The target is a leucine-rich repeat protein from Ruminococcus albus. Its binding site is a surface of loops, where aromatic side chains lie among polar and charged ones, and the binder is a nanobody (VHH).

Target sequence: MPSSLRELSAGAFANTSIKEIELPEGMTKIDDFAFAFSYQLEKVTLPDSIEEIDEGAFYSCPKLKEINVPEGLKKIRSNAFVKSGLSDEQKQAFFDKAEEVK

Starting nanobody: QVKLEESGGGLVQAGRSLRLSCAASEHTSSIREMGWFRQAPGKERESVAVIITKRGIASYADSVKGRFTISRDNAKKTLYLQMNSLKPEDTAVYYCAAISGGSDEFDSWGQGTQVTVSS

Here is the predicted structure of the unmutated complex.
């Protein structure tokens, strides 16, 4: 699988009006600010192949309430969910699963 | 506590362009997000455009999409708002703002610059 199909590029879905998205199996990385300013985003389904969630990946997604913790997650930036709709408990589930990178 | 100073406001004819500038203090490396807000008489202040400083990813109010462009010059510590195809309804005091430190809210604000668009 080409590396471009395995990573969601920086800012790739910034400002999206999508309410729900399921990322394809085999994807390994959600890059910087991939979903930044996605004000309508409510639900994200992450494939278990995701290993890294990078800086601000879900920055300013205020309606985001539903997201799973991928089983393969290894690293996540501490600011991945700044200004998101996720509860502290939901965020902590990610930080409990993976190395929190500052 | 970033010090922000706006300039470039004024009176302009509808259909014309104006460029606002906002100079930021020495602490710009801690700024996560900057933006332009505006307040017309009798109305609440509203977001016009915001930008994530590290990646330059911007978001715009629907009313200005396609007409306004926010940008930054990192070397000069300056935020810009290019306002094209101006309309009378763009008349407002425009404020520069920043999110710094650990805040999730805009915590630094300029004094504002008046933009008046005439027919």
């Amino acid at each position: 699988m080409p590396s471009s199909l395995r990573e969601l590029s920086a800012g790739a879905f910034a400002n999206t009006s999508i309410k729900e998205i399921e990322l394809p199996e085999g994807m390994t990385k959600i890059d910087d600010f991939a979903f930044a300013f996605s004000y309508q985003l409510e639900k994200v389904t992450l494939p278990d192949s995701i290993e890294e969630i990078d800086e601000g990946a879900f920055y300013s997604c205020p309606k985001l309430k539903e997201i799973n913790v991928p089983e393969g997650l290894k690293k996540i930036r501490s600011n991945a969910f700044v200004k998101s709709g996720l509860s502290d408990e939901q965020k902590q589930a990610f930080f409990d699963k993976a190395e929190e990178v500052k | 506590q970033v010090k922000l100073e706006e300039s470039g406001g004024g009176l302009v004819q509808a259909g014309r362009s104006l460029r606002l500038s906002c100079a930021a203090s020495e602490h710009t490396s801690s700024i996560r997000e900057m933006g332009w807000f505006r307040q017309a008489p009798g109305k609440e202040r509203e977001s016009v455009a915001v930008i994530i400083t590290k990646r330059g990813i911007a978001s715009y109010a629907d009313s200005v999409k396609g007409r306004f462009t926010i940008s930054r010059d990192n070397a000069k510590k300056t935020l810009y708002l290019q306002m094209n195809s101006l309309k009378p309804e763009d008349t407002a005091v425009y404020y520069c703002a920043a999110i710094s430190g650990g805040s999730d809210e805009f915590d630094s604000w300029g004094q504002g610059t008046q933009v008046t668009v005439s027919s």

Residues are numbered sequentially along each chain, not by an antibody scheme. All structures and effects here are computed predictions, and none has been measured in an experiment.

At the start, the nanobody's CDR2 loop covers target Phe33, Phe37 and Tyr59 and forms salt bridges to target Asp32 and Glu55. CDR1 reaches target Tyr59 and Lys83, while CDR3 makes little contact. This design is the first running best. Each mutant is built from the running best and compared with it, and only improvements are carried forward.

## Mutant 1: Arg32Thr and Asp104Val

Arg32Thr in CDR1 and Asp104Val in CDR3 are together predicted to destabilize the complex. Valine settles against target Val82, which aspartate only grazed, but threonine loses the arginine's contact with target Tyr59. The small hydrophobic gain may not cover that loss.

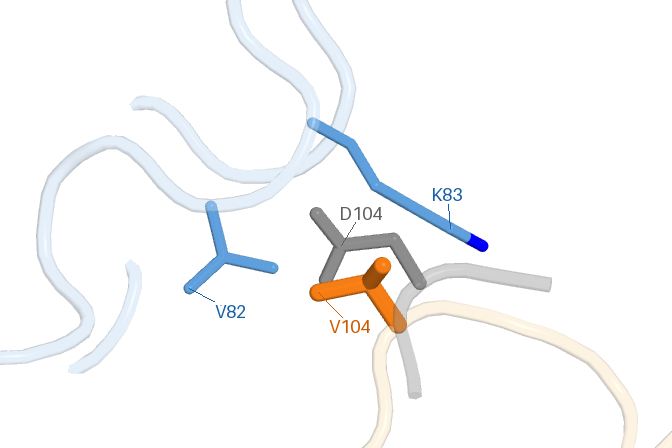
Asp104Val is shown with the old side chain in gray, the new one in orange, and target Val82 and Lys83 in blue. Throughout, dashed lines are the polar contacts of just the one model drawn; the text goes by what most predictions agree on, which may be fewer bonds.

## Mutant 2: Ala58Ile

With Ala58Ile in CDR2, predicted affinity decreases. The backbone hydrogen bond to target Asn15 survives. Elsewhere, binder Asp104 gains contact with target Val82 and binder Glu33 loses contact with target Phe37, suggesting that the extra bulk shifts the fit in this setting.

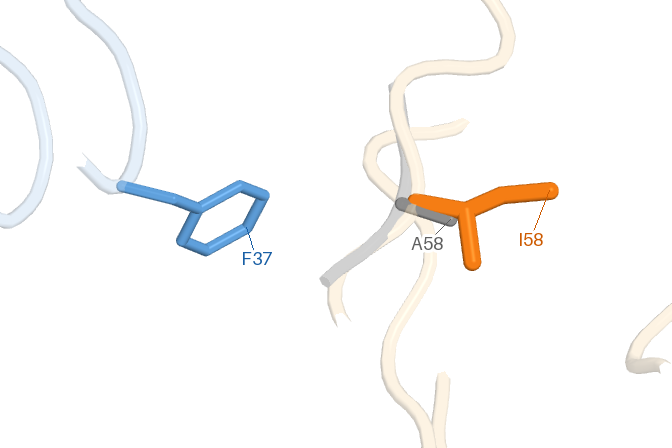
Ala58Ile is shown with target Phe37.

## Mutant 3: Ile52Gly and Ile99Leu

Combining Ile52Gly in CDR2 with Ile99Leu in CDR3 is expected to reduce affinity sharply, and the nanobody can no longer be placed reliably. Binder Ile52 had rested against target Phe33, Phe37 and Tyr59, whereas binder Ile99 was peripheral. Stripping a hydrophobic side chain from three aromatic rings is a plausible cause, though the substitutions are not tested separately.

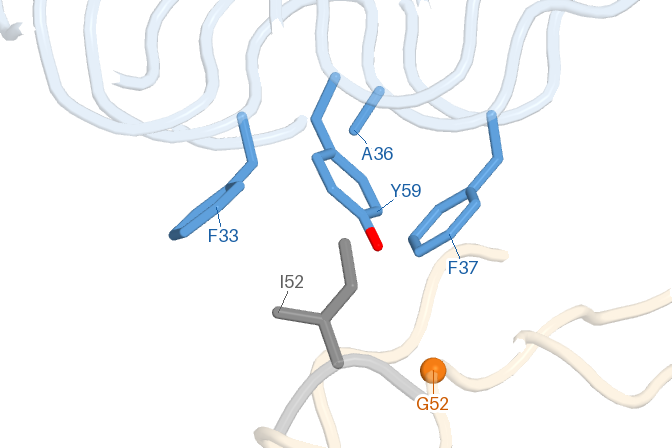
Ile52Gly is shown with target Phe33, Ala36, Phe37 and Tyr59.

## Mutant 4: Phe106Trp

Phe106Trp in CDR3 leaves predicted affinity about the same. Phenylalanine has no consistent contact with the target, and even the larger tryptophan only brushes target Lys83.

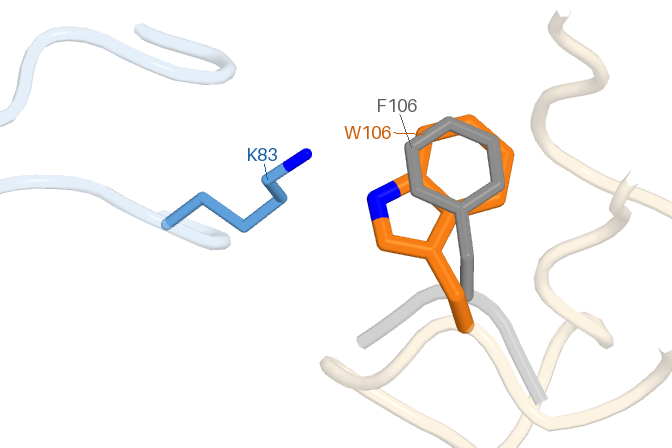
Phe106Trp is shown with target Lys83.

## Mutant 5: Val50Ile and Asp104Ile

Predicted affinity decreases steeply with Val50Ile in CDR2 and Asp104Ile in CDR3. Binder position 50 still meets target Phe37, and the new Ile104 lies against target Lys83 with a backbone hydrogen bond. Binder Arg32 leaves target Tyr59, but these contacts do not readily explain so large a drop.

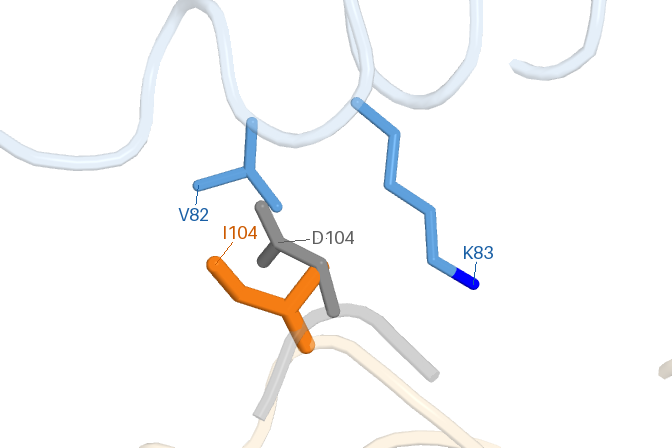
Asp104Ile is shown with target Val82 and Lys83.

## Mutant 6: Lys54Ser and Ser59Ala

The CDR2 pair Lys54Ser and Ser59Ala is predicted to destabilize the complex. Position 54 gives up its salt bridge to target Glu55, although it also sheds a positive charge near target Arg77. Alanine contacts target Phe37 and Tyr39 but lacks the hydroxyl that bonded to target Asn15. Either polar loss could contribute.

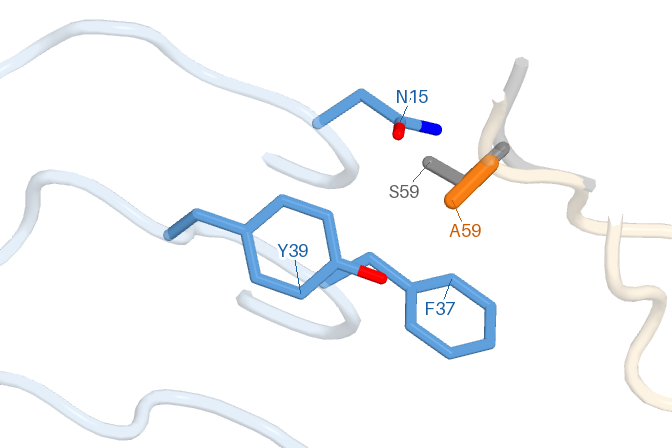
Ser59Ala is shown with target Asn15, Phe37 and Tyr39.

## Mutant 7: Ile57Leu and Ser59Thr

Ile57Leu and Ser59Thr, both in CDR2, are expected to reduce affinity. The nanobody adopts a different pose: leucine leaves target Phe33 and Phe37 and only skims Ala10, while threonine trades target Asn15 and Phe37 for Gly11 and Ala14. Even conservative substitutions can rearrange a modelled interface.

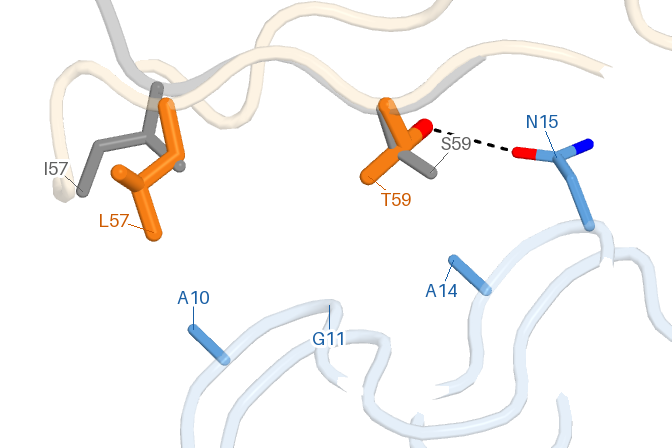
Ser59Thr and Ile57Leu are shown with target Ala10, Gly11, Ala14 and Asn15, with the old binder laid onto the new pose.

## Mutant 8: Ile52Thr and Ala58Gly

Together, Ile52Thr and Ala58Gly in CDR2 are predicted to destabilize the complex severely. Threonine still touches the three target rings and glycine keeps the backbone bond to target Asn15, but binder Arg32 loses target Tyr59. A smaller, polar side chain may cover the rings poorly, and glycine may loosen the loop.

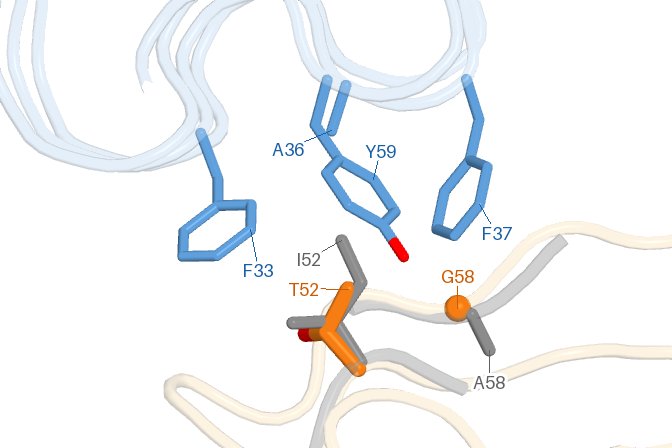
Ile52Thr and Ala58Gly are shown with target Phe33, Ala36, Phe37 and Tyr59.

## Mutant 9: Arg55Tyr

Predicted affinity holds steady with Arg55Tyr in CDR2. Tyrosine keeps contact with target Asp32 and Phe33, reaches target Ala10, and replaces the salt bridge to Asp32 with a hydrogen bond. Binder Asp104 also meets target Val82. A positive charge at position 55 appears dispensable.

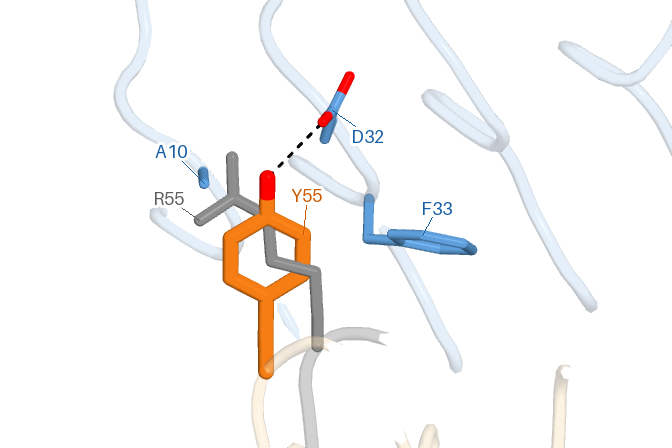
Arg55Tyr is shown with target Ala10, Asp32 and Phe33.

## Mutant 10: Lys54Arg and Asp104Trp

Lys54Arg in CDR2 and Asp104Trp in CDR3 are together predicted to stabilize the complex, and both enter the running best. Arginine's broad charged group bridges target Asp32 and Glu55, where lysine reached only Glu55. Tryptophan, unlike the barely engaged aspartate, spreads over target Tyr59, Asn79 and Val82, with a backbone hydrogen bond to Lys83.

These gains seem to outweigh losses in CDR1, where binder Arg32 leaves target Tyr59 and binder Glu33 loses both target Phe37 and its salt bridge to Lys83.

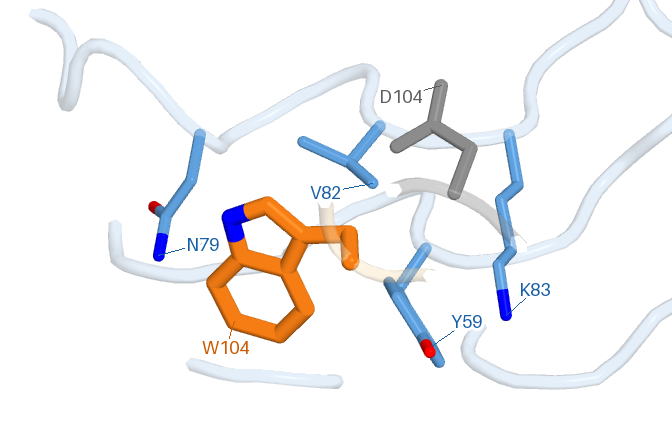
Asp104Trp is shown with target Tyr59, Asn79, Val82 and Lys83.

## Mutant 11: Glu105Gln

Glu105Gln in CDR3 is expected to leave affinity essentially unchanged. Glutamate has no lasting target contact and glutamine scarcely reaches target Lys83, so this charge seems to matter little.

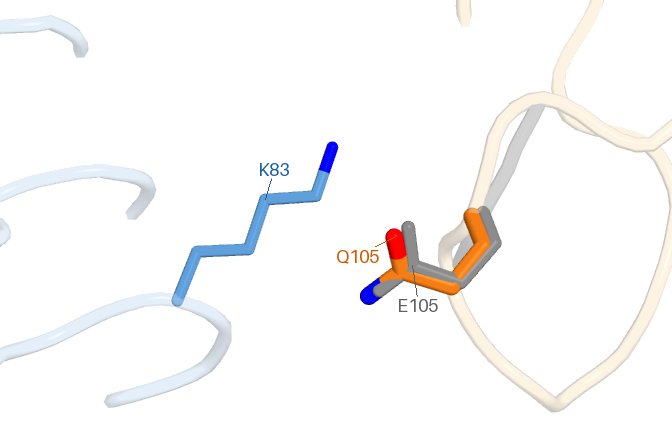
Glu105Gln is shown with target Lys83.

## Mutant 12: Arg55Val

With Arg55Val in CDR2, predicted affinity increases, and the substitution joins the running best. Valine keeps contact with target Phe33 but gives up the salt bridge to target Asp32, and binder Ile57 slips off Phe33. Since binder Arg54 now pairs with Asp32, a second arginine may be redundant, and a compact hydrophobic group may suit the ring. The contacts alone do not explain the gain.

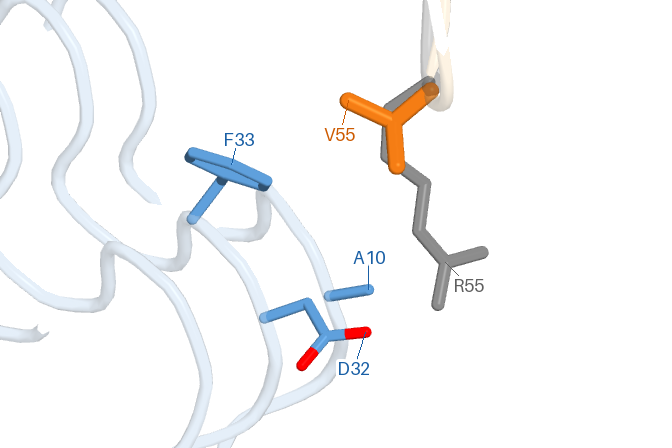
Arg55Val is shown with target Ala10, Asp32 and Phe33.

## Mutant 13: Arg54Val and Trp104Glu

Arg54Val in CDR2 with Trp104Glu in CDR3 is expected to reduce affinity greatly. Valine touches target Phe33 but forfeits both salt bridges, and glutamate retains only target Val82 from the tryptophan's contacts. Binder Arg32 regains target Tyr59 and binder Glu33 regains target Lys83, apparently without making up the difference.

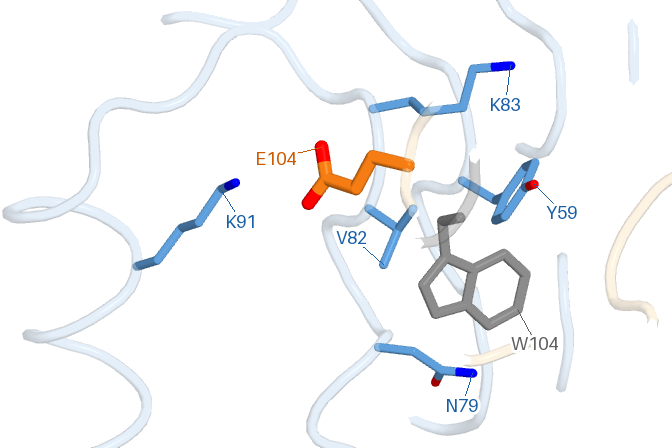
Trp104Glu is shown with target Tyr59, Asn79, Val82, Lys83 and Lys91.

## Mutant 14: Trp104Asp and Phe106Trp

The CDR3 pair Trp104Asp and Phe106Trp is predicted to destabilize the complex. Aspartate contacts only target Lys83, and position 106 stays off the interface. Binder Glu33 recovers its salt bridge, and binder Ile57 returns to target Phe33. Because Phe106Trp alone was neutral in the starting design, losing the broad Trp104 surface is the likelier cause.

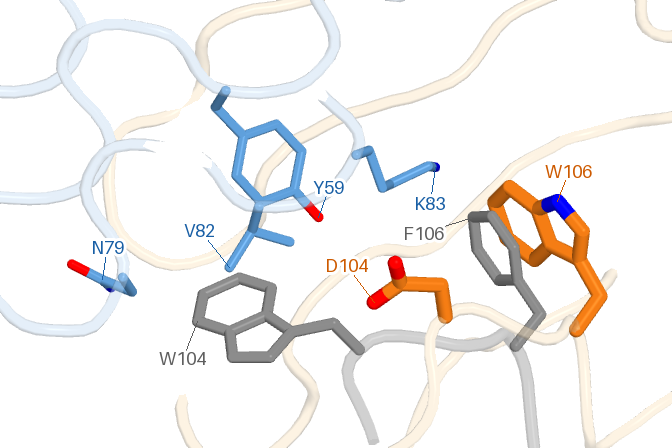
Trp104Asp and Phe106Trp are shown with target Tyr59, Asn79, Val82 and Lys83.

## Mutant 15: Ala58Ile and Ser59Gly

Ala58Ile and Ser59Gly, both in CDR2, are expected to enhance affinity, and the running best takes on both. The two positions lose their hydrogen bonds and now touch the target only lightly. In exchange, the binder's framework engages: Tyr60 makes a backbone hydrogen bond to target Asn15, and Asp62 bonds to target Gln40. Binder Ile57 also regains target Phe33.

Ala58Ile alone was unfavorable earlier, so its effect seems to depend on context. Perhaps a neighboring glycine lets this segment settle differently.

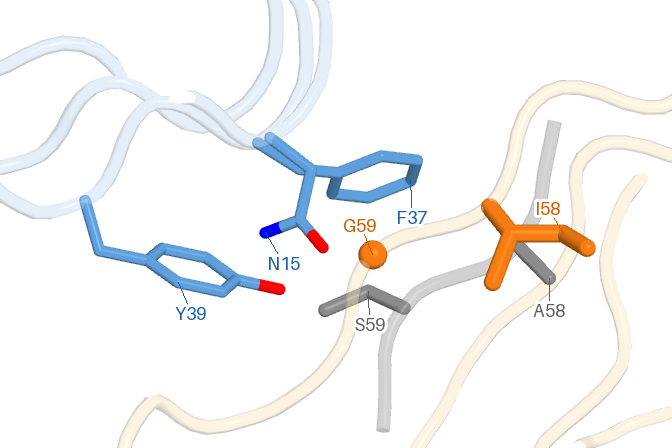
Ser59Gly and Ala58Ile are shown with target Asn15, Phe37 and Tyr39.

## Mutant 16: Ile57Leu

Predicted affinity decreases with Ile57Leu in CDR2. Leucine keeps target Gly11 and Phe33 but exchanges target Phe37 for the much smaller Ala14. The two side chains are isomers, so the position of the branch probably determines the fit.

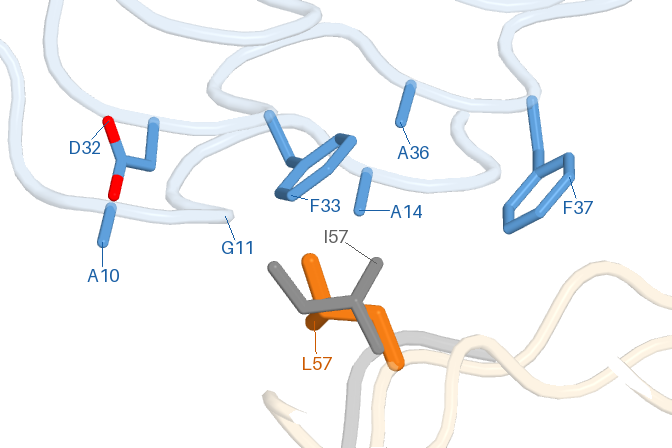
Ile57Leu is shown with target residues including Gly11, Ala14, Phe33 and Phe37.

## Mutant 17: Glu33Asp

Glu33Asp in CDR1 is predicted to destabilize the complex strongly. Aspartate keeps the charge and the hydrogen bond to target Tyr59 but no longer lies against that residue. Glutamate's extra methylene likely supplies the reach to do both.

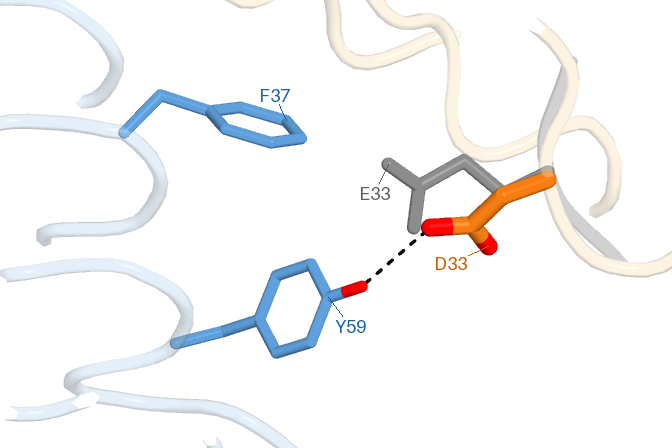
Glu33Asp is shown with target Phe37 and Tyr59.

## Mutant 18: Val50Gly and Arg54Gln

With Val50Gly and Arg54Gln in CDR2, predicted affinity decreases sharply. Glycine nearly loses contact with target Phe37, and neutral glutamine cannot keep the salt bridges to target Asp32 and Glu55. Both losses may matter, despite new contacts from binder Glu33 to target Phe37 and from binder Asp62 to target Gln40.

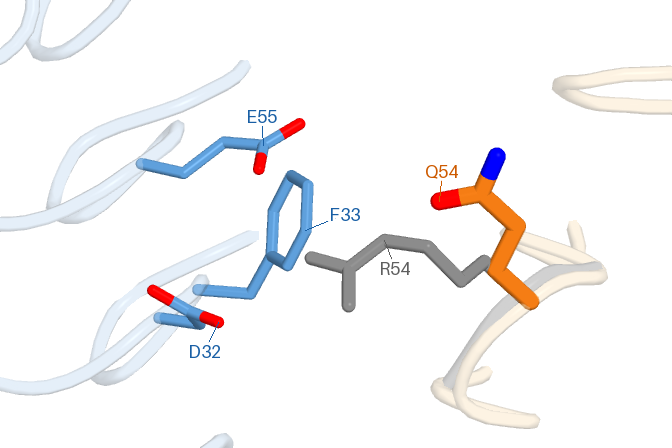
Arg54Gln is shown with target Asp32, Phe33 and Glu55.

## The final design

The overall best is mutant 15, which carries Lys54Arg, Arg55Val, Ala58Ile, Ser59Gly and Asp104Trp. Its predicted affinity is far above that of the starting design, and its interface is modelled with confidence.

Final nanobody: QVKLEESGGGLVQAGRSLRLSCAASEHTSSIREMGWFRQAPGKERESVAVIITRVGIIGYADSVKGRFTISRDNAKKTLYLQMNSLKPEDTAVYYCAAISGGSWEFDSWGQGTQVTVSS

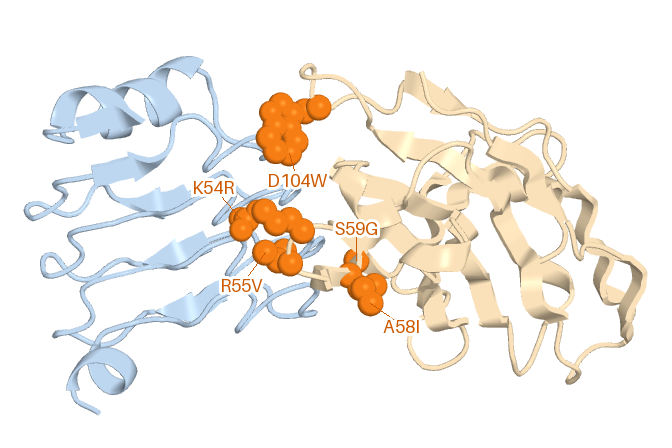
The final complex is shown with the target in pale blue, the binder in pale orange, and the side chains that differ from the start as orange spheres.

## What this target wants from a binder

The predictions favor branched hydrophobic side chains over the target's Phe33, Phe37 and Tyr59, supplied by binder Val50, Ile52, Val55 and Ile57. Around that core, they favor arginine at binder position 54 to pair with target Asp32 and Glu55, glutamate at binder position 33 to reach target Tyr59, and tryptophan at binder position 104 to span target Tyr59, Asn79 and Val82. Binder Ile58 and Gly59 are favored as a pair, in a design whose framework residues Tyr60, Asp62 and Lys65 hydrogen-bond to the target's polar Asn15, Ser17 and Gln40.

The predictions disfavor designs that shrink binder position 50 or 52, remove the positive charge at 54, or replace Trp104 with an acidic residue. They also warn against treating similar side chains as interchangeable: aspartate at 33 and leucine at 57 each preserve the chemistry, yet each lowers predicted affinity.